Nanobody edits against a Streptomyces DUF6314 domain-containing protein

Target sequence: MAHLTGRWTVHRVLRDLATGQEGTFRGTAVFRPAAGATHLLHVEDGGLTWNGVTGRAGRTLLLYGRPDGTADVRFADGRPFHPLDLRTGHWTTRHPCGRDRYDGTFTVVSADEWRLTWRTTGPAKDQLQHSVYRRADRP

Starting nanobody binder, numbered sequentially: QLQLVESGGGLVQAGGSMRLSCAASGSVGPYGMGWHRQAPGKQRELVAAISNGGPTYDDSVKGRFTISRDNTKNTVYLQMNSLKVEDTAVYYCARPMRRSVLYLYYWGQGTQVTVSS

Computed backbone of the complex, before any changes:
């Protein structure tokens, strides 16, 4: 997980397959140590257009690394989200939430690029998000 | 373009009160609005949210903070009473994407609240 540390550009396409609505997010992702170095903060900040609404947007996730190089990913409030194992360069995972199911696919393309797809399915949901993360040059 | 503009922050002594406001420049719709805060070196955390189902609060602020909204002005308020040094943070107004799987939120620029002992 140490190779995630640093700054990345993010380009994300969002699609609601149930309604046909679409959106994009463009911004940065920073993976940095939290105070006390107990975990990494994954902080995104950028511009989001969704359902005709454009504005500044972002999120924060927490990554608790393990000695073997895997991680436990949590939401900003500490609730469990998913395990993460990128040691082979490909990872699939599932996060249940009520009657919805979130299916994630991580693909490491190179040292400087990785990709993430989330698909959400449920009684009233069918949503797709594709994200491309590219390492930003250090200043 | 949707912009969320926080105001009302500043310096206050412990035990004091402060009211934050968040004005939206675009339509916010029927979705909830909320306040989050981030102390230096810490993660951003939810403080309070308000939707058509009413307010919710983090346990650390229950009984001290009150969230309210004025739909005619597209404005959400956070009344903070009995402030503690631990409440020192940048406070952000946020609109959650109700249909978003990854908790992607529209955010304001933040307003600093500093509570001195």

All structures and binding outcomes here are computational estimates, and none has been measured.

1. Are L to F at position 102 and L to Y at position 104 likely to harm binding? Prediction: No, likely very beneficial, and this becomes the working design. In the binder's CDR3 loop, F102 keeps the contact with target Q129 and adds W118. Binder Y104 retains leucine's packing, reaches target A57 and hydrogen-bonds to target R12 and E44. The larger rings may fill the site better, though neither edit can be credited alone.

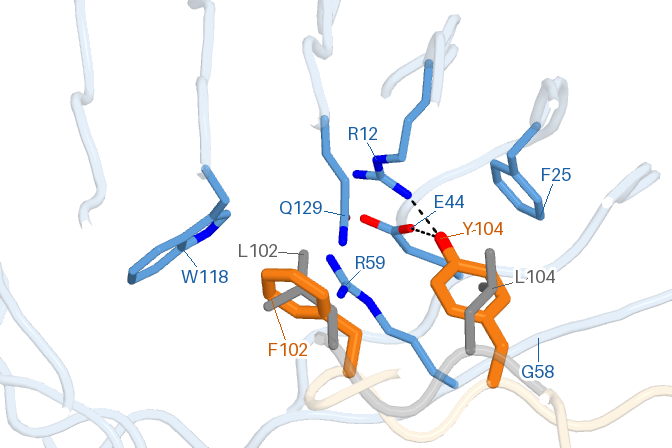
L to F at position 102 and L to Y at position 104 (old gray, new orange), with target R12, E44 and W118 (blue). Here and below, any dashes link polar atoms that lie close in one sampled model; the text counts only contacts that most of the models share.

2. Can I order V to M at position 28, R to P at position 99, F to L at position 102 and Y to F at position 105 without losing binding? Prediction: Yes, binding should hold steady, and the working design stays. Binder P99 gains contact with target L14 and W50, while binder L102 trades target W118 and Q129 for R59, L61, F75 and F81. M28, in CDR1, makes no lasting contact. Losses elsewhere may offset the gains.

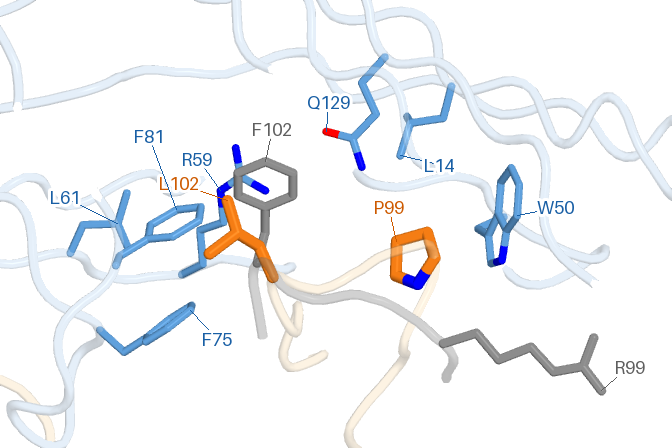
R to P at position 99 and F to L at position 102, with target L14, W50 and F81.

3. What verdict would you give R to K at position 98, R to S at position 99, V to I at position 101 and Y to V at position 105? Prediction: Unfavourable; binding falls sharply, and the edits are dropped. Binder I101 leaves target Y102 for L14 and W50, and binder Y106 loses its hydrogen bond to the target V53 backbone. Either could matter; the replaced arginines only brush the target.

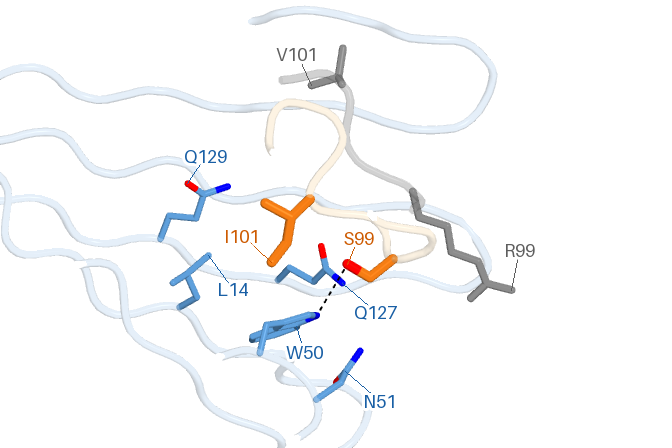
R to S at position 99 and V to I at position 101, old binder overlaid, with target L14 and W50.

4. Are Y to D at position 103 and Y to V at position 105 likely to harm binding? Prediction: Yes, likely harmful, so neither is kept. Binder D103 gives up tyrosine's contacts with target R79 and, largely, F75. Binder V105 preserves the backbone bond to target G58, but neighbouring Y106 loses its hold on target V53, a possible cause.

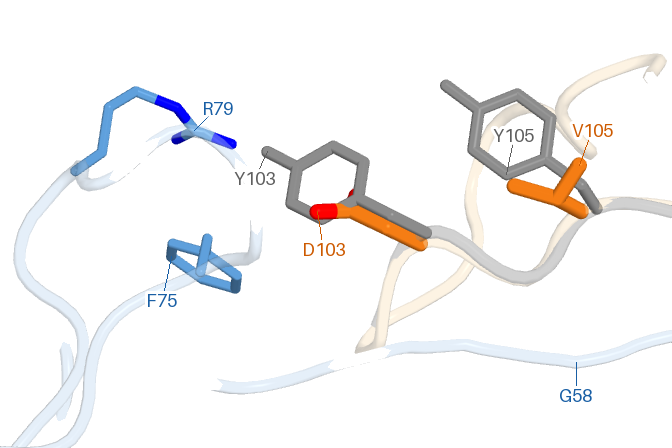
Y to D at position 103 and Y to V at position 105, with target G58, F75 and R79.

5. Can I order Y to F at position 104 and Y to E at position 105 without losing binding? Prediction: No, binding likely drops steeply, and both are discarded. Phenylalanine lacks the hydroxyl for bonding to target R12 and E44, and glutamate adds charge beside target G58. The complex cannot be modelled reliably, so the cause is uncertain.

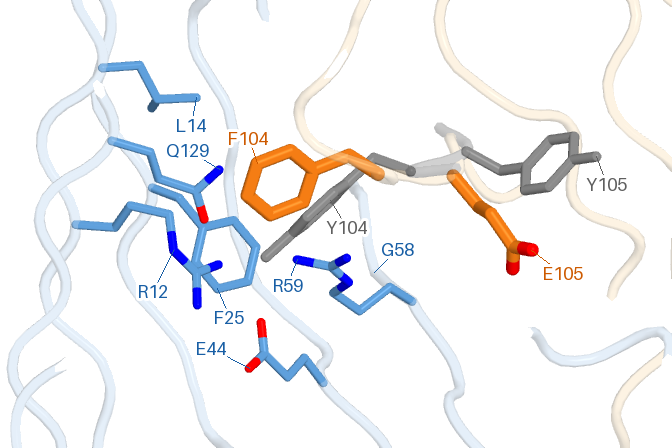
Y to F at position 104 and Y to E at position 105, with target R12, E44 and G58.

6. What verdict would you give R to L at position 99 and S to G at position 100? Prediction: Favourable; binding goes up, and both join the working design. Where arginine only grazes target Q127, binder L99 nestles against target L14, L48 and W50, a hydrophobic patch that plausibly suits it. Glycine may help the loop settle, as binder R98 gains a hydrogen bond to target Y102.

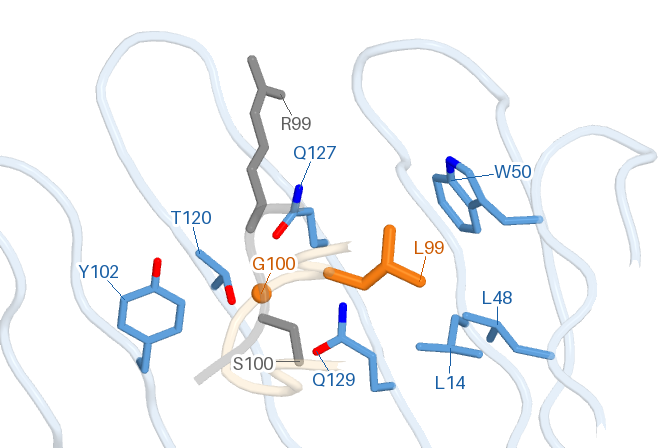
R to L at position 99 and S to G at position 100, old binder overlaid, with target L14, L48 and W50.

7. Are M to Y at position 97, F to E at position 102, Y to W at position 104 and Y to L at position 105 likely to harm binding? Prediction: Yes, likely very harmful, so none is kept. Binder E102 forms a salt bridge with target R59 but loses phenylalanine's broad packing, and binder W104 lacks the bond to target R12. The binder also shifts, making blame hard to assign.

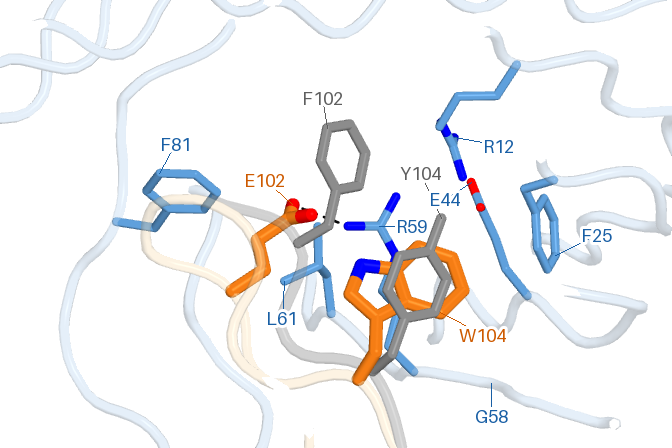
F to E at position 102 and Y to W at position 104, with target R12, F25 and R59.

8. Can I order V to I at position 28 and V to P at position 101 without losing binding? Prediction: Yes, binding should improve, and both are carried forward. Binder P101 keeps target F81 and Y102 and swaps W118 for F75. Its rigid ring may steady the loop against these aromatics. Binder position 28 has no stable contact before or after.

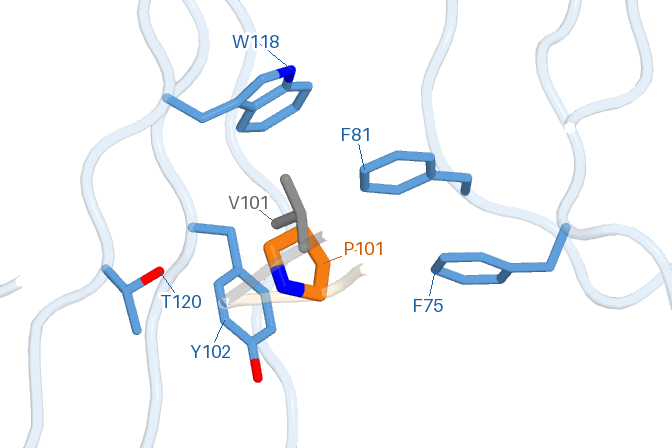
V to P at position 101, with target F75, F81 and Y102.

9. What verdict would you give L to Q at position 99 and Y to Q at position 106? Prediction: Unfavourable; binding falls greatly, and the working design stands. Polar glutamines replace the leucine against target L14, L48 and W50 and the tyrosine across target L48, V53, G55 and A57. Lost hydrophobic packing is plausible, but no dependable structure emerges to show it.

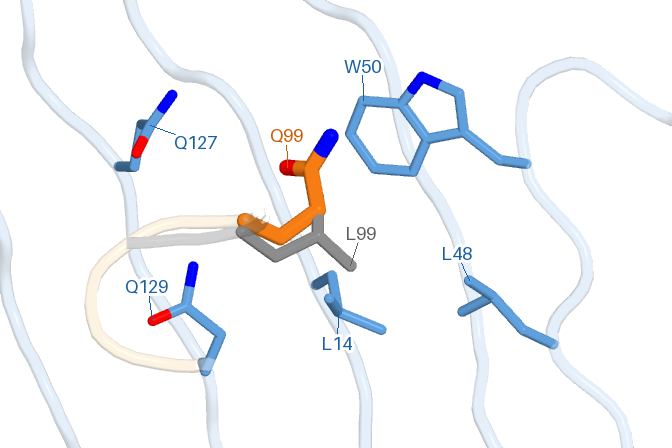
L to Q at position 99, with target L14, L48 and W50.

10. Are F to V at position 102 and Y to E at position 104 likely to harm binding? Prediction: Yes, likely severely, so both are dropped. The binder's smaller V102 no longer reaches target W118. Binder E104 forms salt bridges with target R12 and R59 but leaves F25 and L48. Pairing charges apparently does not make up for the other changes.

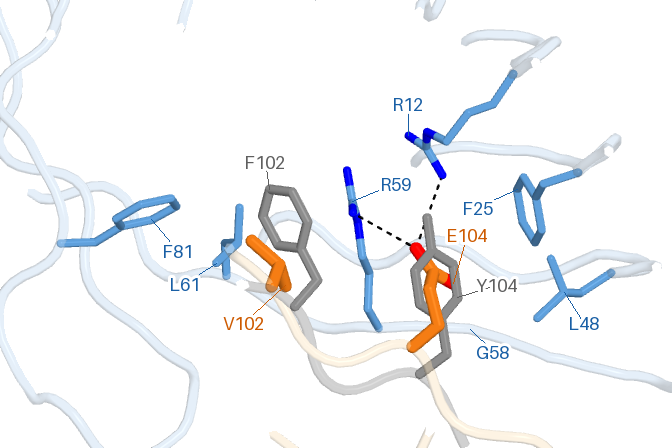
F to V at position 102 and Y to E at position 104, with target R12, F25 and R59.

11. Can I order R to I at position 95 and Y to V at position 106 without losing binding? Prediction: No, binding likely drops sharply, and neither is kept. Binder I95 loses only a glancing contact with target V53. Binder V106 merely skims target R56 and A57, giving up tyrosine's packing and hydrogen bond, which is probably the greater cost.

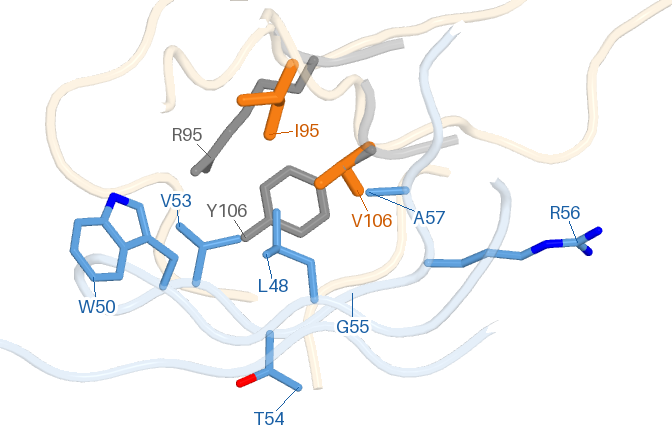
R to I at position 95 and Y to V at position 106, with target L48, V53 and A57.

12. What verdict would you give F to D at position 102 and Y to Q at position 106? Prediction: Unfavourable; binding goes far down, and the step is discarded. Binder D102 meets target F75 instead of R59, L61, F81 and W118, while binder Q106 hardly reaches the target strand. These polar side chains seem poor substitutes for rings on largely nonpolar surfaces.

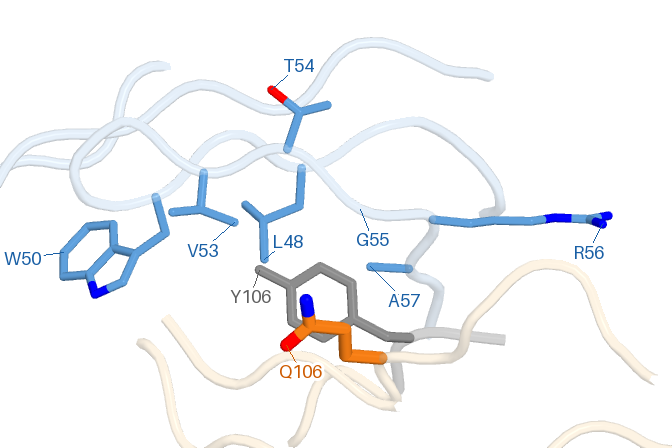
Y to Q at position 106, with target V53, G55 and A57.

13. Are G to T at position 32, M to V at position 97, Y to N at position 103 and Y to N at position 104 likely to harm binding? Prediction: No, likely beneficial, and all enter the working design. Binder N104 still rests on target R59 but loses R12, F25 and L48. Binder V97 loosens contact with target W50, binder N103 remains peripheral, and T32 in CDR1 makes no lasting contact. The contacts do not explain the gain.

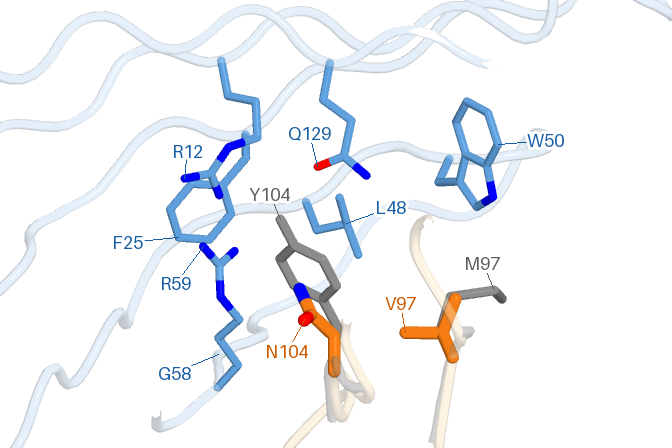
M to V at position 97 and Y to N at position 104, with target R12, W50 and R59.

14. Can I order G to L at position 100, N to Q at position 104, Y to W at position 105 and Y to F at position 106 without losing binding? Prediction: No, binding likely drops greatly, so the working design stays. Binder Q104 and W105 preserve the earlier contacts, and F106 packs like tyrosine but loses the bond to target V53. Binder L100 takes over L99's backbone bond to target Q129, and L99 leaves target L48. The missing hydroxyl or a rearranged loop could be responsible.

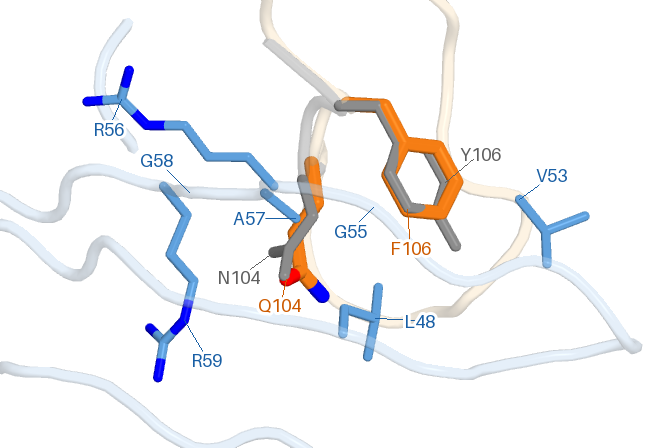
N to Q at position 104 and Y to F at position 106, with target V53, A57 and R59.

15. What verdict would you give R to Y at position 98 and Y to H at position 106? Prediction: Unfavourable; binding falls steeply, and both are dropped. The replaced binder residues hydrogen-bond to target Y102 and V53, respectively. Disturbing those bonds may hurt, but the binder's placement is too uncertain to tell.

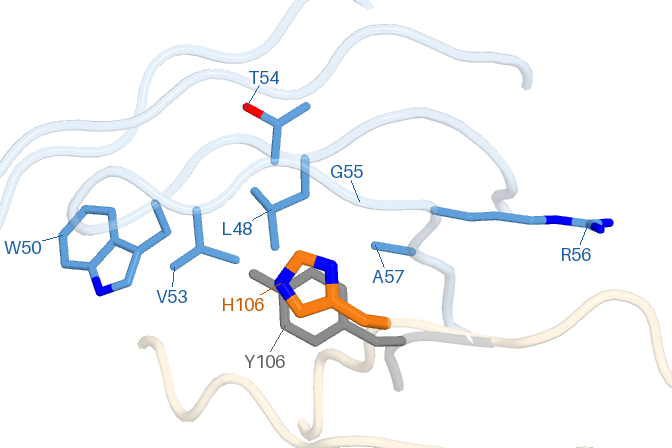
Y to H at position 106, with target L48, V53 and G55.

16. Are L to D at position 99 and Y to V at position 106 likely to harm binding? Prediction: Yes, likely very harmful, and neither is kept. Aspartate would bring charge to hydrophobic target L14, L48 and W50, and valine is probably too short to replace tyrosine. Without a trustworthy structure, this remains inference.

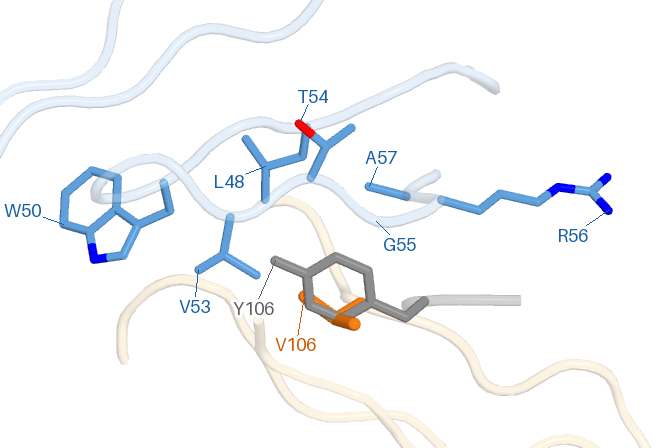
Y to V at position 106, with target L48, W50 and V53.

The best design comes from step 13, includes steps 1, 6 and 8, and has a confidently modelled interface, with predicted binding far above the start: QLQLVESGGGLVQAGGSMRLSCAASGSIGPYTMGWHRQAPGKQRELVAAISNGGPTYDDSVKGRFTISRDNTKNTVYLQMNSLKVEDTAVYYCARPVRLGPFNNYYWGQGTQVTVSS

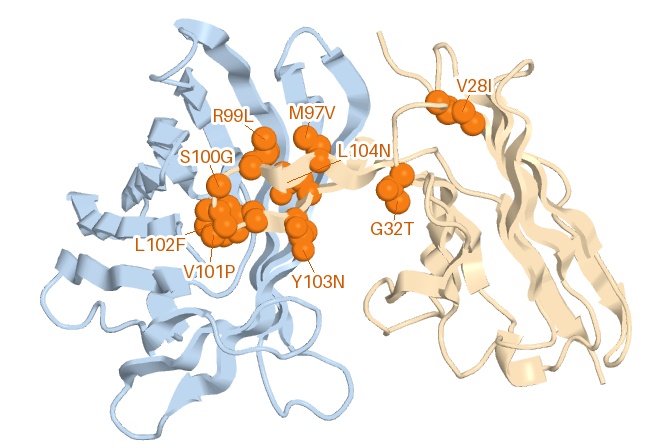
The final complex, target pale blue and binder pale orange, with changed side chains as orange spheres.

What does this target want from a binder? The predictions favour backbone pairing of binder L2, W107 and Y105 with target strand residues T54, R56 and G58, backed by CDR3 packing. They favour leucine at binder position 99 against target L14, L48 and W50, then glycine at 100 and proline at 101 near target F81 and Y102. Binder position 102 suits a large hydrophobic side chain such as phenylalanine, and binder R98 supplies a hydrogen bond. Tyrosine at 106 offers both a ring and a hydroxyl to target V53, whereas binder positions 103 and 104 need no ring.

The predictions disfavour replacing binder Y106, putting serine, glutamine or aspartate at 99, and adding acidic residues at 102 to 105, even where salt bridges form. Every step combines edits, so these single-position preferences are inferred.